# Editing an antibody Fv against a LuxR family regulator

The target is a LuxR family transcriptional regulator from Bacteroidota, possibly a single domain of it: MLQNLSKRQREILQLISDGYTSKEIAALLNISNHTVLTHRKNLIEKFKVKNTAQLIKKAWSGILS

The starting binder is an antibody Fv with heavy and light variable domains: VH: QVELVQSGAEVKKPGESLKISCKGSGYRSSYSNAGWVRQAPGKGLEWMGEILIDIGATEYSPSFQGQVTISADKSISTAYLQWSSLKASDTAMYYCARHRLLQLAYDYWGQGTLVTVSS VL: DIALTQPASVSGSPGQSITISCTGTSSDIGGYNYVSWYQQHPGKAPKLMIYEVSKRPSGVSNRFSGSKSGNTASLTISGLQAEDEADYYCSSGSNSKQPIVFGGGTKLTVL

Backbone model:
């Protein structure tokens, strides 16, 4: 299941799956930590999951199906 | 940077069990997805399956479902490929490779583990 | 079981351009932009040359380019050199039970 994710949402999802923390993602993308946390929350809501681990599992399953 | 180091070559007899390993190292736990690819002598690449190491979720090629077990130990960043009973037709080079979530492309490969199964 | 179709071999002379085709279906190449190409020299592990149809990893020569049209992907190697002699495999993402599928491989000979 790939949805109409924005370019930024795809970048953040990829970095989350690579194991980066929110602070590290903020530094890599030159944005605030608050902005990264907002994107994570929005991704969790969009995929209708409870946490980051479920987000990654559902995103991985969505690509494979 | 990212390195995938596989266990050494194996010479086995039909019916024996075997477990080979692939240890990742590098900047990150970039070893979050590990795939296994078989290459029989003189033949092409065959996708066997993969594992999402942090969660333990696996997918198998239909050709290999029930023939092998893919597993991992996330505490040491290591994936495994295992046979309970080897056949001569399992003689091949076995590669592990890393695939990133949204690219579906193996950007880093292990050096390969040659498995020879003969009487 | 599921494999993408590649020619068994292609050849070219130094300095020429060659193209290797990779044909699948609407369930893989036609339906997704997850086509990759791998180069494999004898006795070596495969090396990623192209991902996402046309992108090159850092350190891969711009002599290598990728494209697709319909259900067929293509790898083009311009300015052919002796070291390009190798086996080449395409791969694609898939909506089948096998999420990554490989082509049968193409042997490139540089004459």
């Amino acid at each position: 299941m790939l949805q109409n994710l924005s370019k930024r949402q795809r970048e953040i999802l990829q970095l989350i799956s690579d194991g980066y923390t929110s602070k590290e993602i903020a530094a890599l993308l030159n944005i605030s930590n608050h902005t990264v946390l907002t994107h994570r929350k929005n991704l969790i809501e969009k995929f209708k999951v409870k946490n980051t681990a479920q987000l990654i599992k559902k995103a991985w399953s969505g690509i494979l199906s | 940077q990212v390195e995938l180091v596989q266990s050494g070559a194996e010479v086995k007899k039909p019916g024996e069990s075997l477990k080979i390993s692939c240890k990742g190292s590098g900047y990150r736990s970039s070893y979050s997805n590990a795939g296994w690819v078989r290459q029989a002598p003189g033949k092409g690449l065959e996708w066997m399956g993969e594992i999402l190491i942090d969660i333990g979720a696996t997918e198998y090629s239909p050709s290999f479902q029930g023939q092998v077990t893919i597993s991992a130990d996330k505490s040491i960043s290591t994936a495994y490929l295992q046979w309970s009973s080897l056949k001569a037709s399992d003689t091949a080079m076995y590669y592990c490779a890393r695939h990133r979530l949204l690219q579906l492309a193996y950007d880093y490969w292990g050096q390969g583990t040659l498995v020879t199964v003969s009487s | 079981d599921i494999a993408l179709t590649q020619p068994a071999s292609v050849s070219g002379s130094p300095g020429q351009s060659i193209t290797i085709s990779c044909t699948g279906t609407s369930s893989d190449i036609g339906g997704y932009n997850y086509v990759s190409w791998y180069q494999q020299h004898p006795g070596k592990a495969p090396k990623l040359m192209i991902y996402e149809v046309s992108k090159r990893p850092s350190g891969v020569s711009n002599r290598f380019s990728g494209s697709k049209s319909g259900n067929t992907a293509s790898l083009t190697i311009s300015g052919l050199q002796a070291e390009d002699e190798a086996d080449y495999y395409c791969s694609s993402g898939s909506n089948s039970k096998q999420p990554i599928v490989f082509g049968g491989g193409t042997k490139l000979t540089v004459l």

The site is mostly helical. It includes a largely hydrophobic surface formed by target L13, I56, A59 and W60, with I63 and L64 in a loop near the C-terminus. Alongside runs a more polar stretch containing target Q14, S17, D18 and E24, with a short loop at G19 and Y20. All three heavy-chain CDR loops meet this site in the starting design.

Binder residues are always marked heavy or light, and unmarked residues belong to the target. Numbering is sequential along each chain and follows no antibody scheme. Each variant is made from the best design so far, called the template, and compared with it. All structures and binding effects described here are computed predictions, not measurements.

## Heavy CDR-H1 and CDR-H3

What is the binding outcome of heavy Y27E + heavy R28N? A predicted reduction, so the starting design remains the template.

In CDR-H1, heavy R28 forms a salt bridge with E24, hydrogen bonds to the backbone of G19, and lies against G19 and Y20. Heavy Y27 has no consistent contact with the target. The variant cannot be placed reliably, so its contacts are unknown. Asparagine is short and neutral and probably cannot do the arginine's work, but the effects of the two edits cannot be separated.

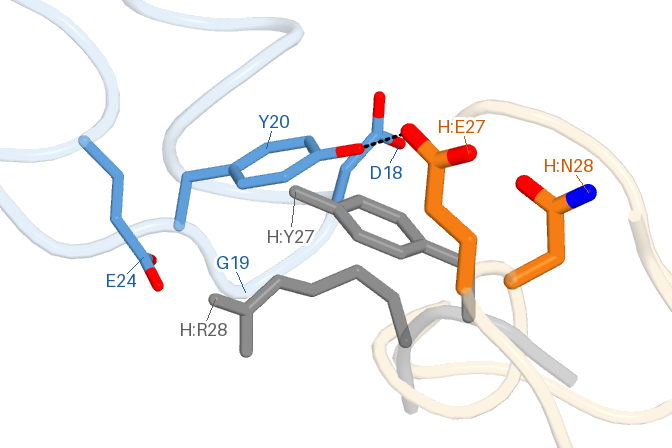
Heavy Y27E + heavy R28N near target D18, G19, Y20 and E24, with old side chains in gray, new ones in orange and target residues in blue. In every panel, a dashed line is a polar contact in that particular model; a bond that most other predictions lack is treated as absent in the text.

Would ordering heavy R100N give you a better binder than you have now? No, it is predicted to be a far worse one, and the edit is dropped.

Heavy R100, in CDR-H3, rests against Q14 and pairs its positive charge with D18. No dependable bound structure emerges for the asparagine variant. The likely cost is the salt bridge, together with the reach of the long side chain.

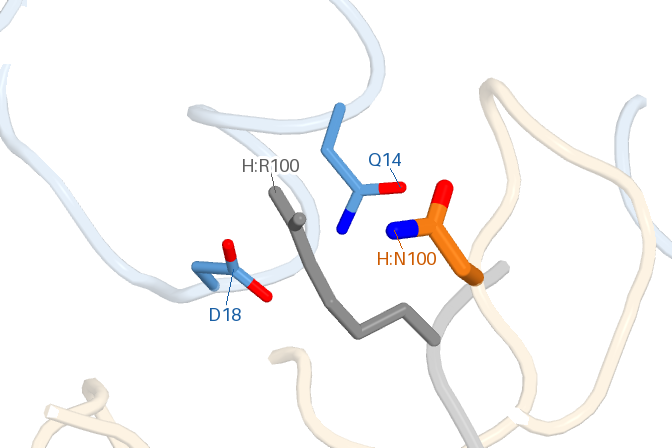
Heavy R100N beside target Q14 and D18.

Does heavy L101F make the association with the target less stable? No, predicted stability is about the same, and the template keeps its leucine.

Heavy L101, next along CDR-H3, sits in a mostly hydrophobic pocket lined by L13, S17, A59, W60 and I63. Phenylalanine keeps most of those partners and trades I63 for I56, while heavy L102 picks up L13. The pocket seems to accept a somewhat larger nonpolar group without rewarding it.

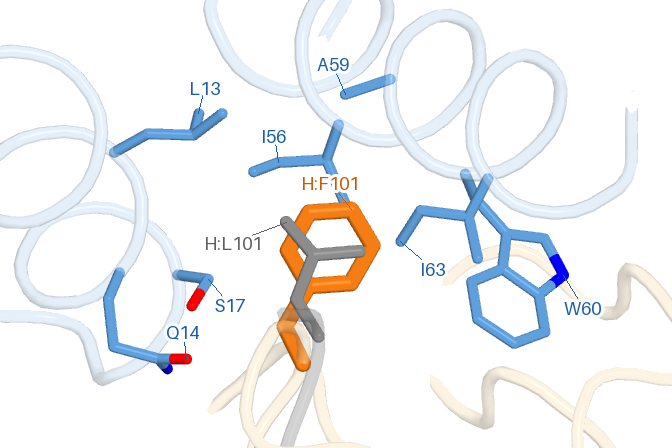
Heavy L101F among target L13, S17, I56, A59, W60 and I63.

Suppose you introduce heavy R28I + light Y34S: what happens to binding? It is predicted to decrease, and neither edit is kept.

Isoleucine has no side-chain groups to replace the bonds from heavy R28 to E24 and G19. Light Y34, in CDR-L1, makes no persistent target contact in this template. That points toward the heavy-chain edit, but with two changes and no trustworthy model of the complex, the light-chain edit may contribute too.

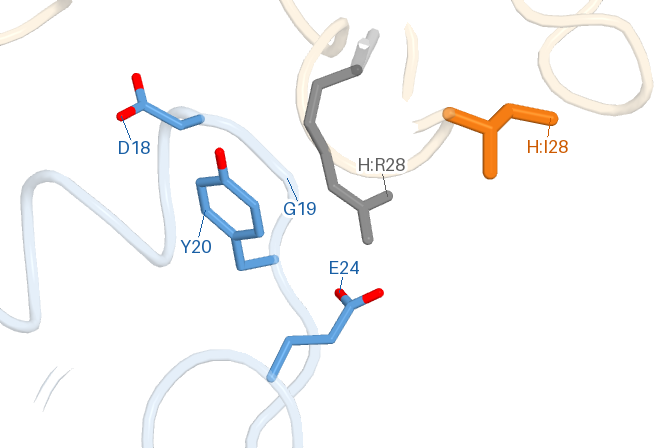
Heavy R28I with target D18, G19, Y20 and E24.

Does binding get worse or better with heavy R28M? Worse, according to the prediction, so the arginine stays.

Here the position changes alone. Methionine is long and flexible enough that it might still lie along G19 and Y20, although its placement is unresolved. Since length is not enough, the charged, hydrogen-bonding tip of arginine is probably what matters. This also fits the variants carrying asparagine and isoleucine.

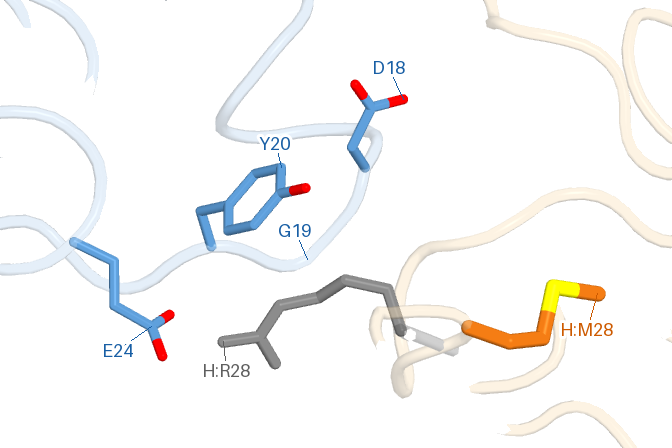
Heavy R28M with target D18, G19, Y20 and E24.

Is binding gained or reduced with heavy L101H? Greatly reduced in the prediction, and the template is unchanged.

Histidine brings a polar ring to the spot where leucine meets L13, A59 and W60. The modelling settles on no clear binding arrangement. Because phenylalanine is tolerated, a ring as such is unlikely to be the problem. Burying polar nitrogens without suitable partners is the more plausible penalty.

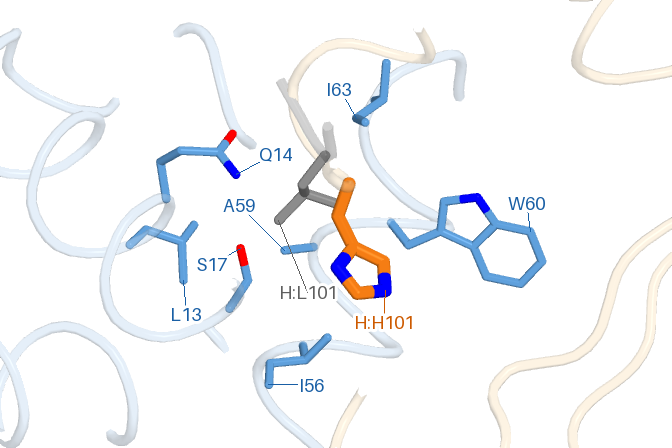
Heavy L101H among target L13, S17, I56, A59, W60 and I63.

What is the binding outcome of heavy L101W? A computed reduction, so leucine is again retained.

The new contacts cannot be read with confidence. Tryptophan is largely hydrophobic, but its fused rings may be too bulky for the space leucine occupies between L13 and W60. Set beside phenylalanine, it suggests that the pocket has a size limit.

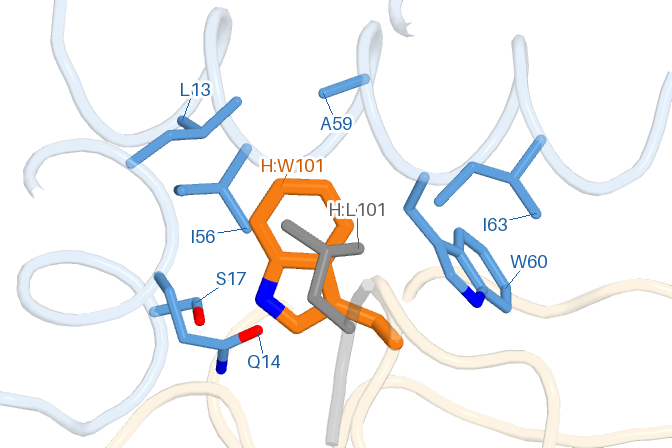
Heavy L101W among target L13, S17, I56, A59, W60 and I63.

## Both chains around target W60

Would ordering light P99R give you a better binder than the template? Yes, a far better one by prediction, and this variant becomes the template.

Light P99, in CDR-L3, only grazes L64. Arginine lies against both W60 and L64 and hydrogen bonds to the backbone of W60. Backbone carbonyls near the end of a helix often lack partners, so a long hydrogen-bond donor plausibly suits this spot.

Other contacts shift as well. Light N95 meets L64, heavy L102 meets L13, and heavy L101 gains I56 while losing L13 and A59. Heavy E50 loses its packing against W60. The gain may reflect this resettling along with the arginine's own contacts.

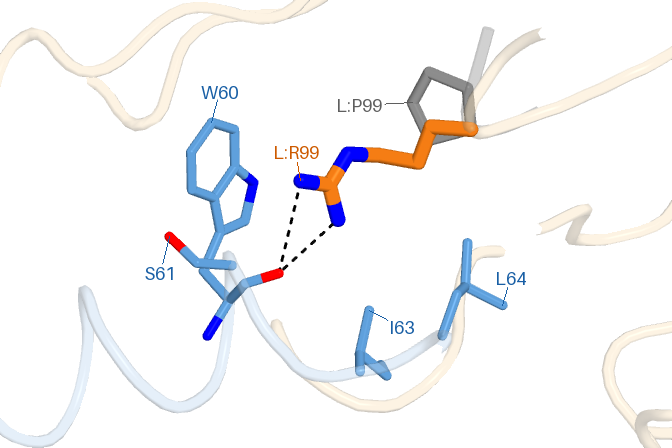
Light P99R beside target W60, S61, I63 and L64.

Does heavy N33I + heavy Q103E make the association less stable? No, it is predicted to become more stable, and both edits join the template.

In CDR-H1, heavy N33 by now makes only glancing contact with W60, whereas isoleucine sits firmly against it. In CDR-H3, heavy residue 103 just brushes Q14, whether glutamine or glutamate. Elsewhere, heavy L52 gains contact with I56, heavy L101 recovers L13, and the hydrogen bond from heavy R28 to the G19 backbone reappears. A nonpolar side chain against the tryptophan ring is an appealing explanation, but neither edit is tested alone, so the credit belongs to the pair.

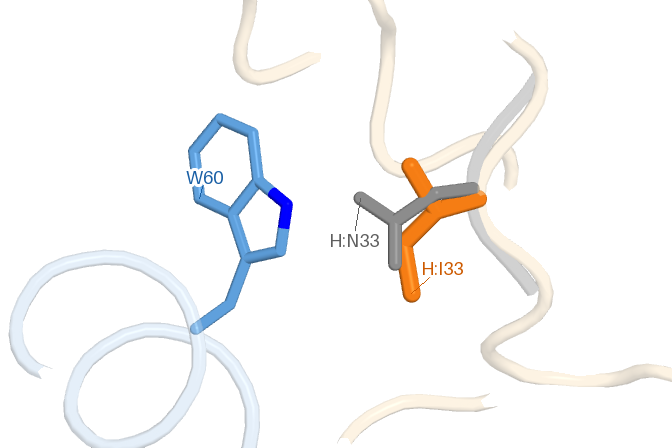
Heavy N33I beside target W60.

If you introduce heavy L101S, what happens to binding? Predicted binding falls sharply, and the edit is left out.

In this template, heavy L101 contacts L13, S17, I56, A59 and W60. Serine gives up that packing for a hydrogen bond to S17. Heavy R28 also loses its bond to G19, and heavy L102 loses touch with R10. The new polar bond apparently cannot pay for leaving a hydrophobic pocket unfilled.

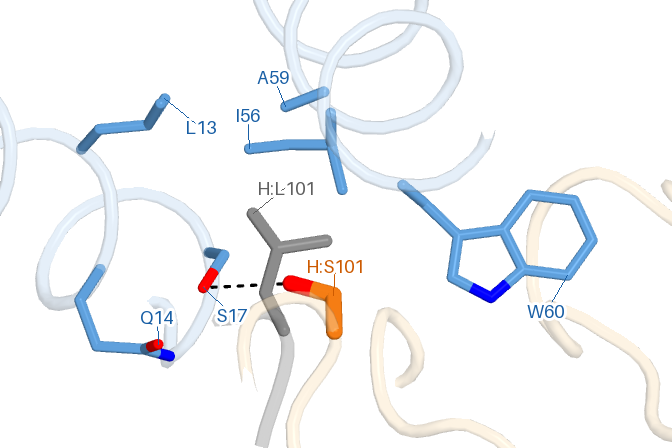
Heavy L101S among target L13, S17, I56, A59 and W60.

Does binding get worse or better with heavy H99R? Better, the prediction says, and the edit is carried forward.

Heavy H99, in CDR-H3, has no lasting contact with the target, and the arginine merely skims W60. Its direct contacts therefore do little to explain the result. The clearer change is on the other chain, where light R99 adds a hydrogen bond to the S61 backbone and contact with I63. The edit may act indirectly, by adjusting how the heavy and light loops sit together.

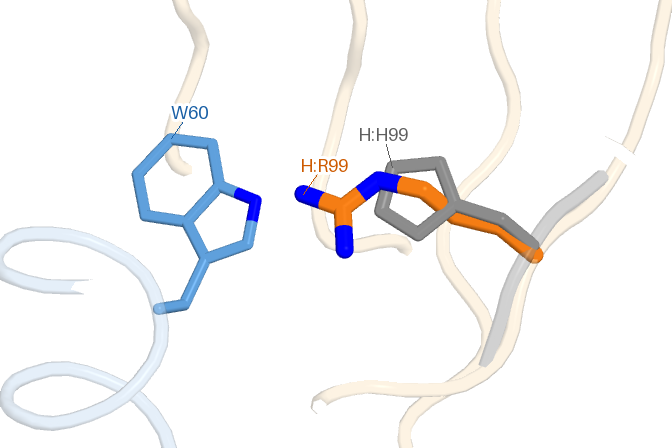
Heavy H99R near target W60.

## Light CDR-L1 and heavy CDR-H1

Is binding gained or reduced with light Y32F? Neither: predicted binding is essentially unchanged, and the template keeps tyrosine.

Light Y32, in CDR-L1, leans on L64 and hydrogen bonds to its backbone. Phenylalanine preserves the packing but lacks the hydroxyl and loses the bond. That bond seems to add little, perhaps because water can replace it so close to the target's terminus.

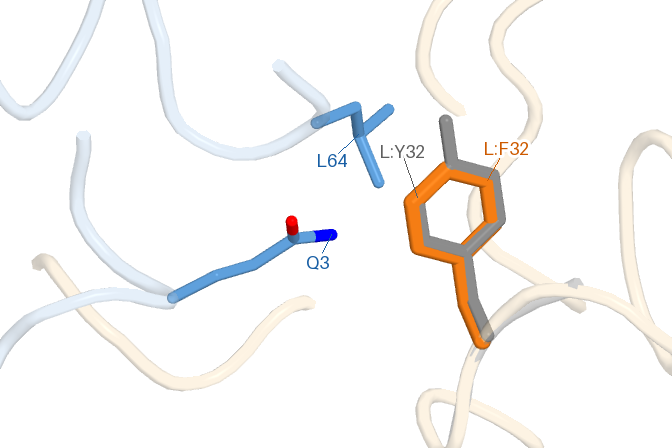
Light Y32F with target Q3 and L64.

What is the binding outcome of heavy S30A? No meaningful shift is predicted, so serine stays.

Heavy S30, in CDR-H1, sits against D18, while alanine makes only faint contact with S17, D18 and G19. The serine shows no hydrogen bond to the target, which may be why removing its hydroxyl matters so little.

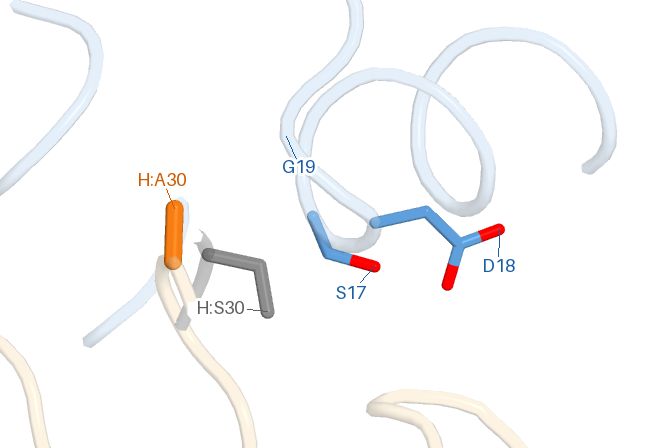
Heavy S30A near target S17, D18 and G19.

## Heavy CDR-H2 and CDR-H3 against the helices

Would ordering heavy E50V + heavy L102Y give you a better binder? No, the expected result is a much worse one, and both edits are set aside.

Heavy E50, in CDR-H2, hydrogen bonds to W60, and valine replaces that bond with nonpolar contact. Heavy L102, in CDR-H3, lies across L2, R10, L13 and Q14, with a backbone hydrogen bond to Q14. Tyrosine keeps all of this and also reaches I63.

However, heavy L101 loses both its contact with L13 and its backbone bond to Q14, and heavy R28 loses its bond to G19. The missing bond to W60, a loop displaced by the larger tyrosine, or both could be responsible. Extra contact at an edited position is evidently no guarantee of a better interface.

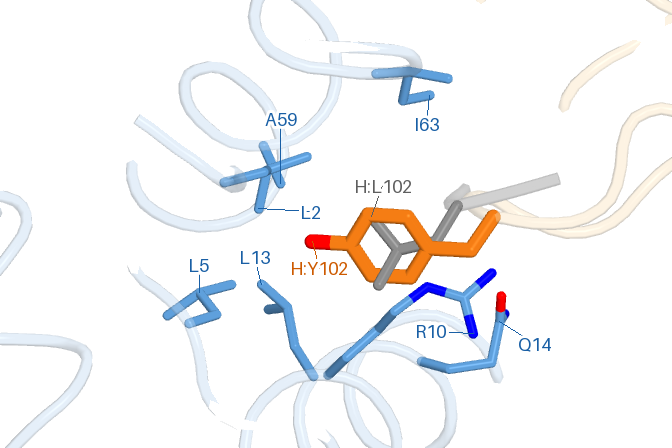
Heavy L102Y among target L2, R10, L13, Q14 and I63.

Does heavy A57E make the association less stable? No, computed stability is about the same, and the template keeps alanine.

Heavy A57, in CDR-H2, touches W60. Glutamate maintains that contact, lies along K57 and forms a salt bridge with it. The attraction may be offset by the cost of stripping water from the charges and holding two flexible side chains still.

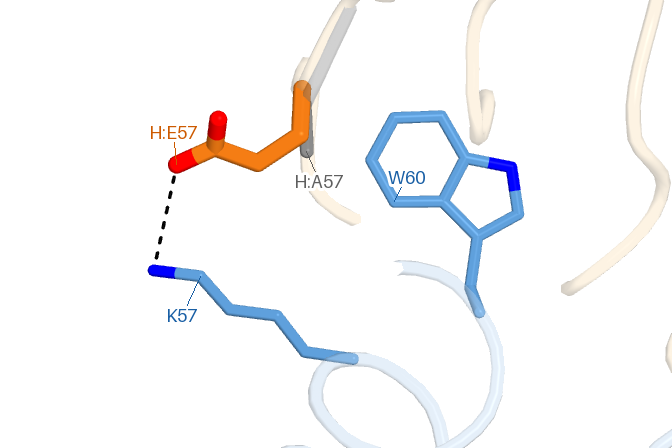
Heavy A57E beside target K57 and W60.

## The whole interface

The best design of the series carries heavy N33I + heavy H99R + heavy Q103E + light P99R, and it is predicted to bind far better than the start, with a confidently modelled interface.

Its sequence is: VH: QVELVQSGAEVKKPGESLKISCKGSGYRSSYSIAGWVRQAPGKGLEWMGEILIDIGATEYSPSFQGQVTISADKSISTAYLQWSSLKASDTAMYYCARRRLLELAYDYWGQGTLVTVSS VL: DIALTQPASVSGSPGQSITISCTGTSSDIGGYNYVSWYQQHPGKAPKLMIYEVSKRPSGVSNRFSGSKSGNTASLTISGLQAEDEADYYCSSGSNSKQRIVFGGGTKLTVL

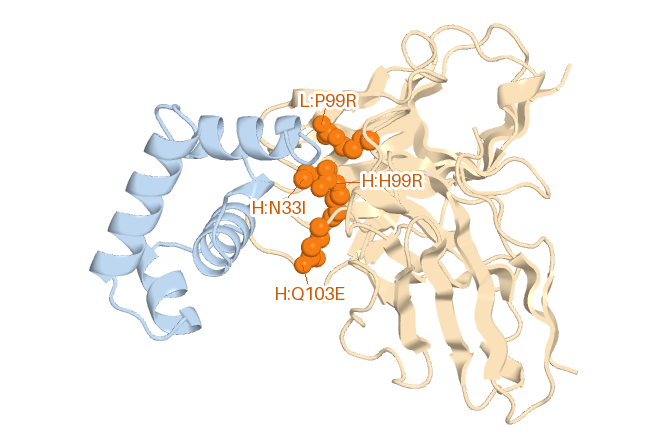
The whole final complex, with the target in pale blue, the binder in pale orange and the side chains that differ from the start as orange spheres.

Against this target, the predictions favor a medium-sized nonpolar side chain at heavy 101, either leucine or phenylalanine, in the pocket between L13 and W60. Along the polar stretch they favor arginines at heavy 28 and heavy 100, facing E24 and D18 respectively.

Around W60, they favor arginine at light 99, which reaches the target backbone, and arginine at heavy 99, whose help may be indirect. Heavy I33 and heavy E103 are favored as a pair. There is room for phenylalanine at light 32, alanine at heavy 30 or glutamate at heavy 57, though none brings a predicted gain.

The predictions argue against polar or oversized residues at heavy 101, neutral replacements for the arginines facing the target's acids, and exchanging heavy E50 and heavy L102 together for valine and tyrosine.